User: The target is antibiotic biosynthesis monooxygenase from Alphaproteobacteria: MTALTIIVEFETHEGREEEFTALIREHARKTLEEEPGCLRFEVIKPIERDGTPIPNKVMVNELYANEAAVTAHENNPRLTRVRAANAPLLKSSRLILARSLSAKTTDQGLTPQQLNASNDD

The starting nanobody, numbered sequentially, is: EVQLVESGGGLVQPGGSLRLSCAASRFEGEVLYMYWVRQAPGKGLEWVSEINLDNGETKYPDSVKGRFTISRDNAKNTLYLQMNSLRPEDTAVYYCAAEVLRRSNSYILYYYYYRGQGTLVTVSS

Model: All structures and binding outcomes here are computed, not measured.

User: Binder Y33 and E50 contact target R83, Y110 lies against target R94, and Y113 touches target A87 and L90 through S93. Would Y33Q, E50Y, Y110W and Y113F be a gain or a loss?

Model: A predicted loss. Side-chain hydrogen bonds to target T80, R83 and S93 disappear. Binder E99 takes over E50's salt bridge to R83, apparently without compensating.

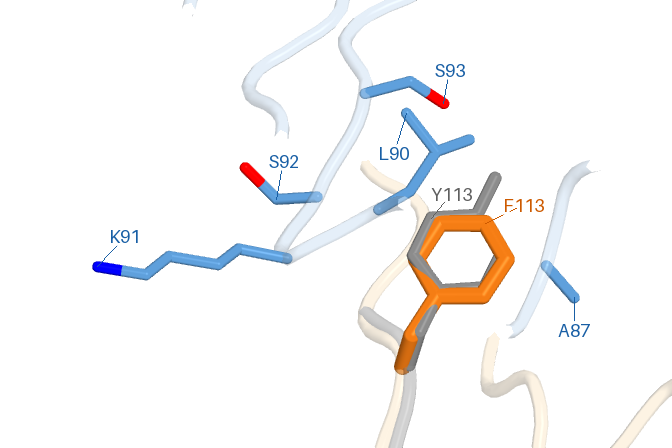
Y113F is shown by target A87 and L90 through S93, with the old side chain gray, the new orange and the target blue. Here and below, any dashes link polar atoms that lie close in one sampled model; only those that persist from model to model count as bonds in the text.

User: Binder Y35 touches target A84 and A87, and Y112 touches target S92. Is binding enhanced by Y33W, Y35L, Y112F and Y113M?

Model: No, predicted binding is greatly diminished. No reliable pose emerges, so contacts cannot explain why.

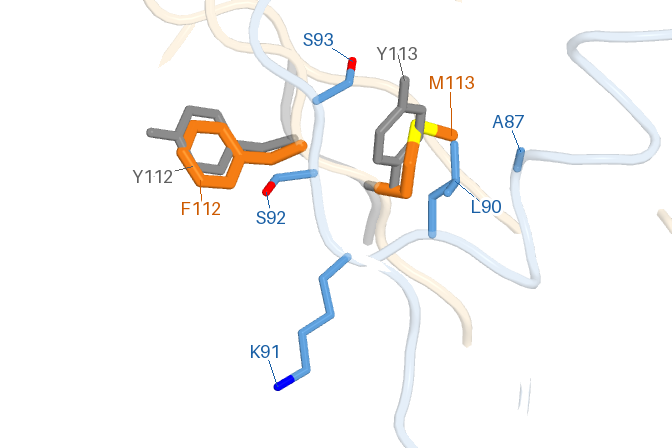
Y113M and Y112F appear beside target A87 and L90 through S93.

User: Binder Y111 touches target L95 and pairs backbones with S93. How does a Y33T, Y111D variant bind?

Model: Far more weakly than the start, by prediction. Its placement is uncertain, though a charge may suit hydrophobic L95 poorly.

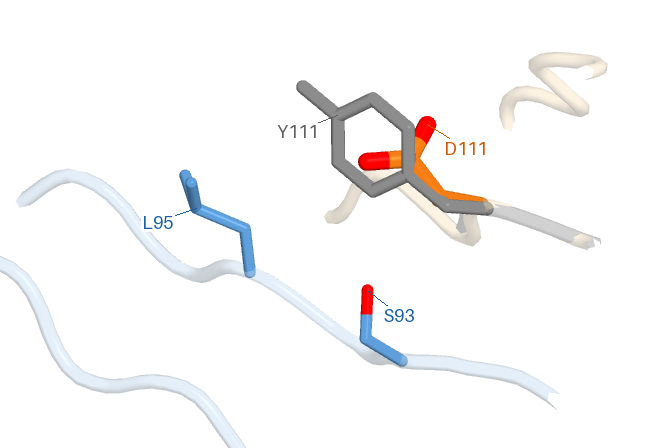
Y111D is drawn with target S93 and L95.

User: Binder Y35 rests on the target helix, while D54 has no stable contact. Do Y35W and D54K improve the binder?

Model: In the predictions it appears so, and this becomes the working design. W35 reaches target R83 as well as A84 and A87, although binder Y33 loses its hydrogen bond. The larger ring probably helps by covering more helix.

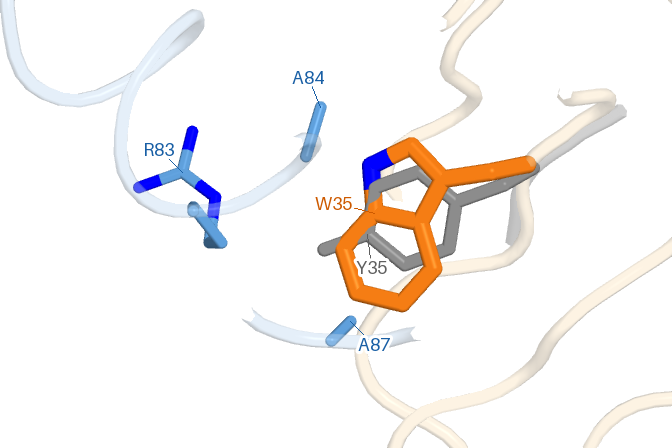
Y35W is shown with target R83, A84 and A87.

User: Binder K59 hydrogen-bonds to target T80, Y110 touches target R94, and S104 and N105 lack stable contacts. Do K59A, S104E, N105S and Y110N undermine the working design?

Model: No, they are predicted to build on it, and all are kept. E104 forms a salt bridge with target R94, and binder Y107 pairs backbones with target L97. These additions in CDR3 may outweigh the faded contacts at A59 and N110.

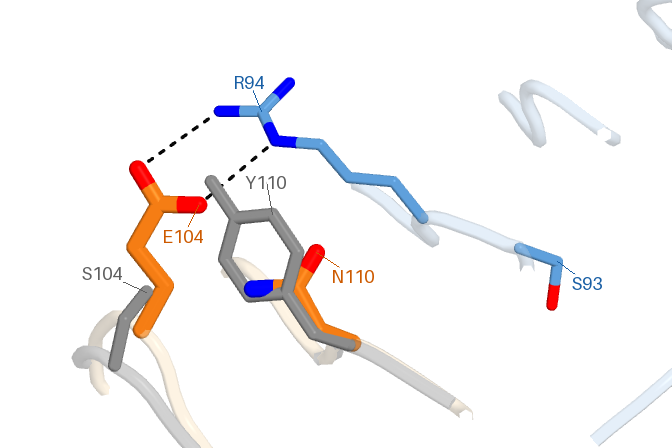
Y110N and S104E appear with target S93 and R94.

User: Binder E50 bridges to target R83, and I108 touches target R94 and I96. Would E50Y with I108Y be a gain or a loss?

Model: A predicted loss. Y108 keeps both contacts and Y50 bonds to target T80, but the E50 and E104 salt bridges and Y107's backbone bond vanish. Binder E99 again seems an insufficient substitute at R83.

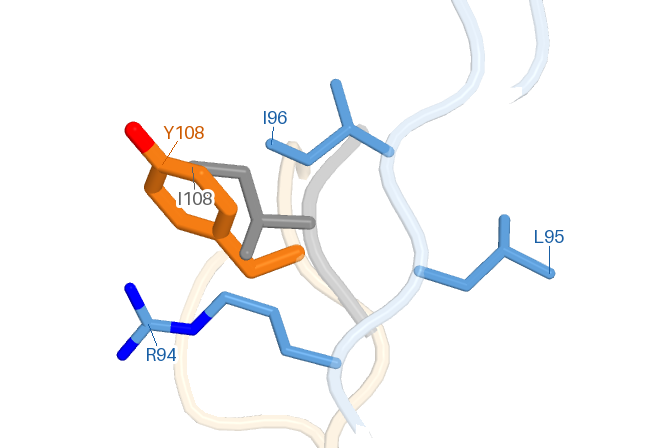
I108Y is drawn beside target R94, L95 and I96.

User: Binder N110 grazes target S93 and R94, and Y111 lies against target L95. Is binding enhanced by N110E with Y111I?

Model: No, modelled binding is diminished. I111 keeps the backbone bond but misses L95. E110 forms no salt bridge and E104's is lost, so both packing and charge pairing may contribute.

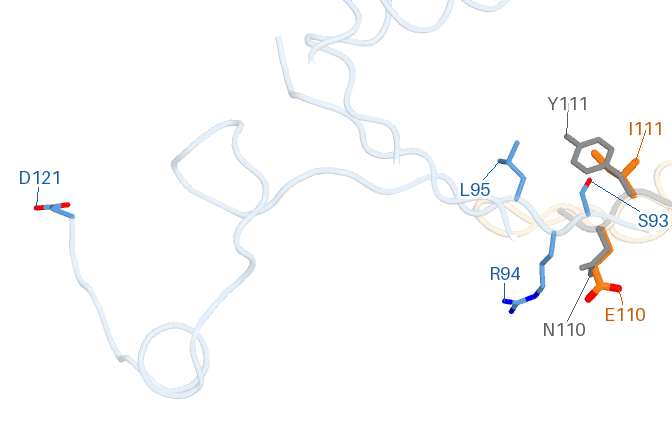
Y111I and N110E are shown with target S93, R94 and L95.

User: Binder Y33 bonds to target R83, Y107 to L97 and Y113 to K91, while A59 skims target T80. How does a Y33D, A59H, Y107F, Y113D variant compare?

Model: It is predicted to bind far more weakly than the working design. D33 gains a salt bridge to R83 as binder E50 loses its own. D113 keeps its backbone bond but packs only against target L90, suggesting that a small acid cannot replace the ring.

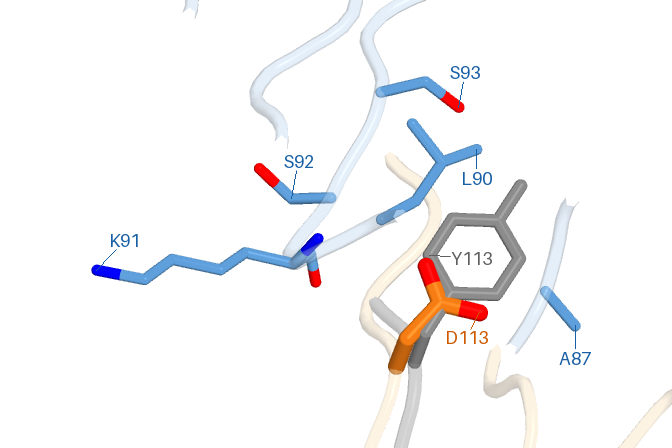
Y113D appears with target A87 and L90 through S93.

User: Binder W35 covers the target helix, E104 and N110 meet target R94, and Y112 touches target S92. Do W35L, E104A, N110Y and Y112H improve the binder?

Model: It appears not; predicted binding worsens sharply. Y110 packs against R94, but the salt bridge is gone, L35 reaches only target A84, and H112 makes little contact. These losses probably add up.

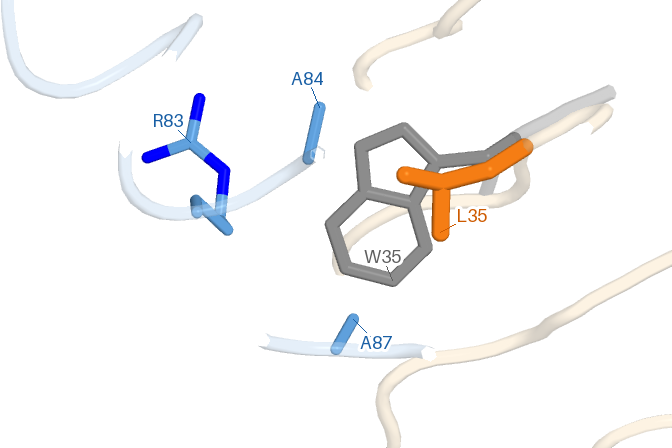
W35L is drawn with target R83, A84 and A87.

User: Binder W35 touches target R83, A84 and A87, while I108, N110 and Y111 line the target strand. Do W35Y, I108V, N110E and Y111I undermine the working design?

Model: Yes, severely, by prediction. V108 keeps its contacts, but Y35 touches only A87 and I111 misses target L95. N110E with Y111I costs less alone, which implicates the smaller residue at 35, 108 or both.

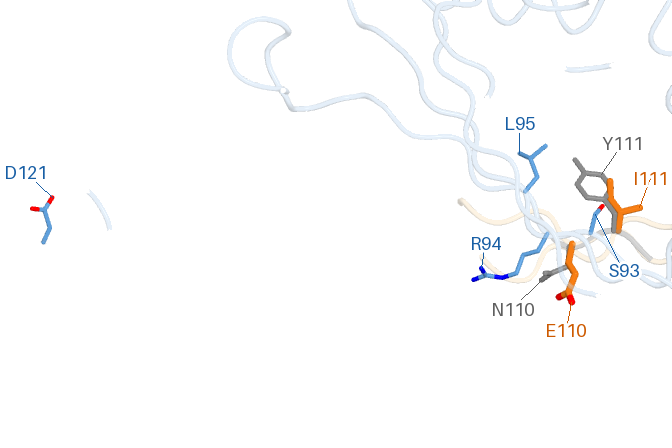
Y111I and N110E appear beside target S93, R94 and L95.

User: Binder Y33 and W35 touch target R83, L109 touches target L95, and Y113 spans helix and strand. Would Y33E, W35G, L109T and Y113S be a gain or a loss?

Model: A large predicted loss. T109 and S113 keep their backbone bonds, but packing fades at all four positions and binder E50 loses its salt bridge. Backbone pairing alone seems insufficient.

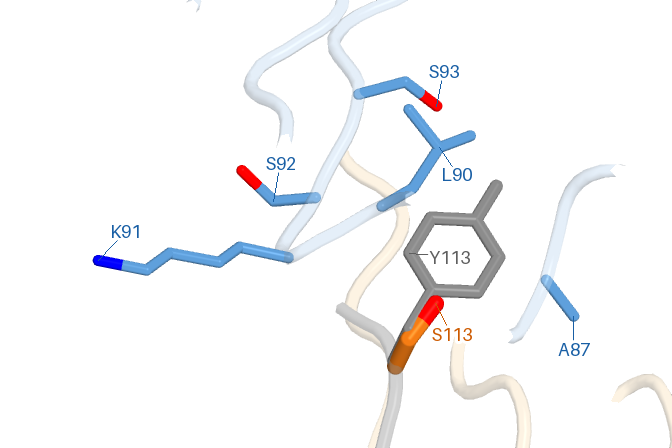
Y113S is shown with target A87 and L90 through S93.

User: Binder E104 bridges to target R94, and Y113 covers target A87 and L90 through S92. Is binding enhanced by E104W with Y113I?

Model: No, computed binding is much diminished. W104 only brushes R94, and I113 stops packing against K91 and S92. Losing the charge and the broad ring is the likely cause.

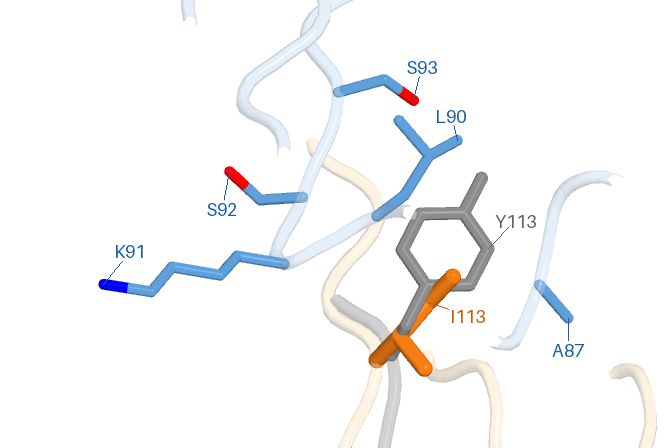
Y113I is drawn beside target A87 and L90 through S93.

User: Binder L109 packs and pairs backbones with target L95, while binder L32, L53 and L101 lack stable contacts. Describe how an L32G, L53A, L101M, L109F variant binds.

Model: It is predicted to bind more tightly and becomes the working design. F109 keeps both interactions, binder Y107 gains packing against target I96, and the other three still lack stable contacts. The ring may fit L95 better, but no mutation can be credited alone.

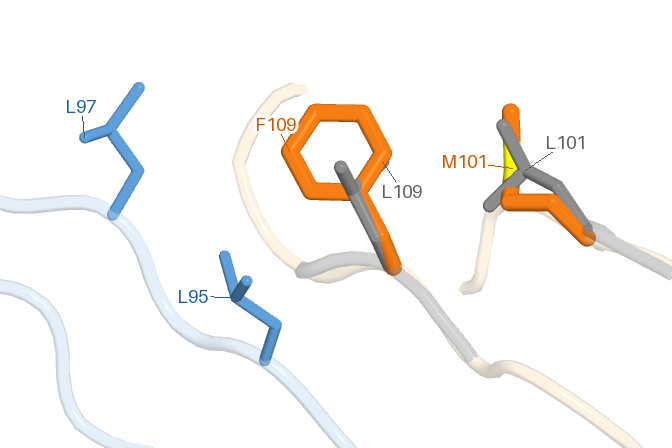
L109F and L101M appear with target L95 and L97.

User: Binder Y33 bonds to target R83, N110 grazes target R94, and Y111 and Y113 lie against the strand. Do Y33Q, N110D, Y111K and Y113F improve the binder?

Model: It appears not; modelled binding worsens greatly. D110 bridges to R94, but binder E104 stops doing so. With that bridge merely traded, losing the R83 hydrogen bond and some packing against target L95 and I96 probably dominates.

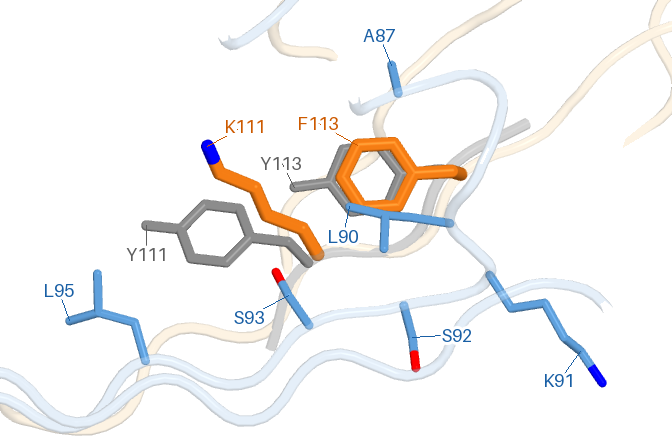
Y113F and Y111K are shown with target A87, L90 through S93, and L95.

User: Binder I108 touches target R94 and I96, and Y111 touches target L95. Do I108T and Y111I undermine the working design?

Model: Yes, predicted binding falls steeply. T108 retains only I96, and neither I111 nor binder F109 packs against L95. The strand likely needs more hydrophobic cover.

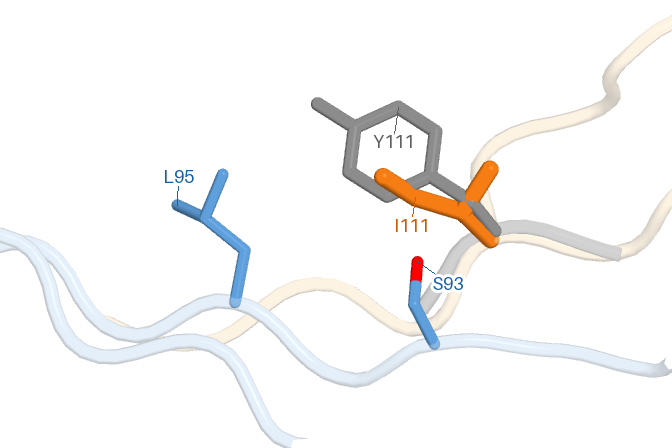
Y111I is drawn with target S93 and L95.

User: Binder W35 lies across the target helix, and E104 pairs with target R94. Would W35L with E104V be a gain or a loss?

Model: A large predicted loss. L35 touches only target A84, and uncharged V104 hardly meets R94. A new hydrogen bond from binder N110 to R94 apparently cannot compensate.

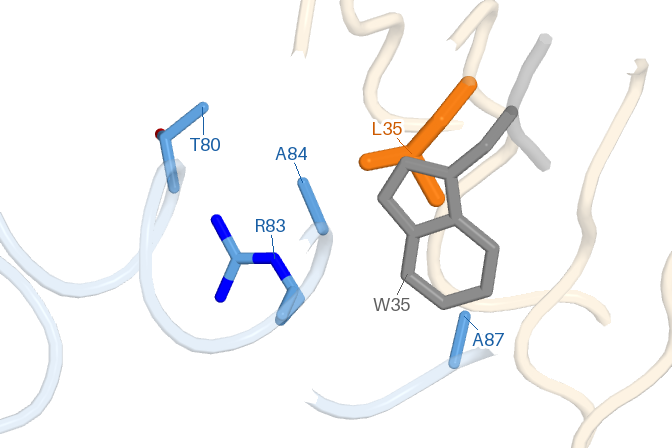
W35L appears beside target T80, R83, A84 and A87.

User: Binder E50 bridges to target R83, Y107 touches target I96, and Y112 and Y113 share target S92. Is binding enhanced by E50D, Y107Q, Y112K and Y113H?

Model: No, predicted binding is greatly diminished. D50 loses the bridge, perhaps because it is too short. Q107 loses I96, K112 only skims the strand, and H113 loses target A87, all plausible contributors.

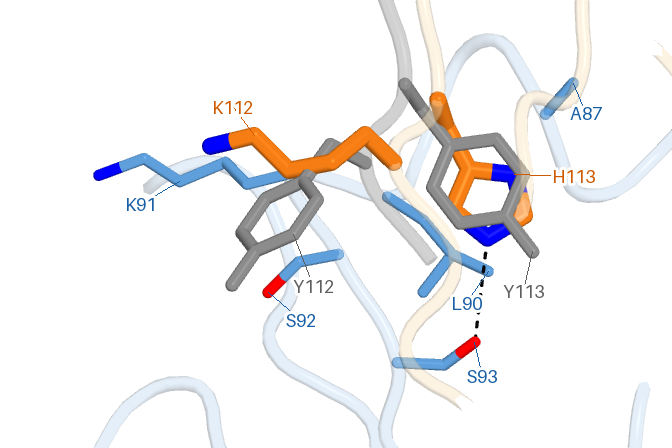
Y113H and Y112K are shown with target A87 and L90 through S93.

User: Which design is best overall?

Model: The one carrying L32G, Y35W, L53A, D54K, K59A, L101M, S104E, N105S, L109F and Y110N. It is predicted to bind far better than the start, with a confidently modelled interface, although binder R115 sits near the like-charged target R16.

Its sequence is: EVQLVESGGGLVQPGGSLRLSCAASRFEGEVGYMWWVRQAPGKGLEWVSEINAKNGETAYPDSVKGRFTISRDNAKNTLYLQMNSLRPEDTAVYYCAAEVMRRESSYIFNYYYYRGQGTLVTVSS

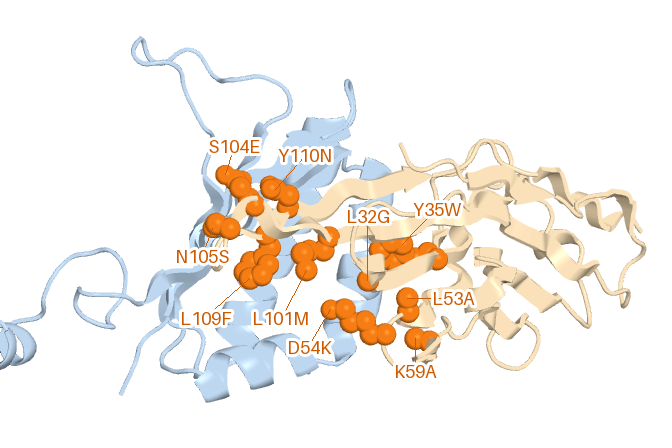
The final complex shows the target in pale blue, the binder in pale orange and the mutated side chains as orange spheres.

User: What does this target want from a binder?

Model: The predictions favor a CDR3 whose backbone at 107, 109, 111 and 113 pairs with target L97, L95, S93 and K91. Aromatic or hydrophobic side chains cover that strand: binder Y107, I108, F109, Y111, Y112 and Y113. Against the target helix, they favor tryptophan at 35 and tyrosine at 33. Glutamates at binder 50 and 104 complement target R83 and R94.

They disfavor shrinking W35, removing either glutamate, or replacing Y111 or Y113 with smaller or charged residues. Because these mutations come in groups, each single-position preference remains an inference.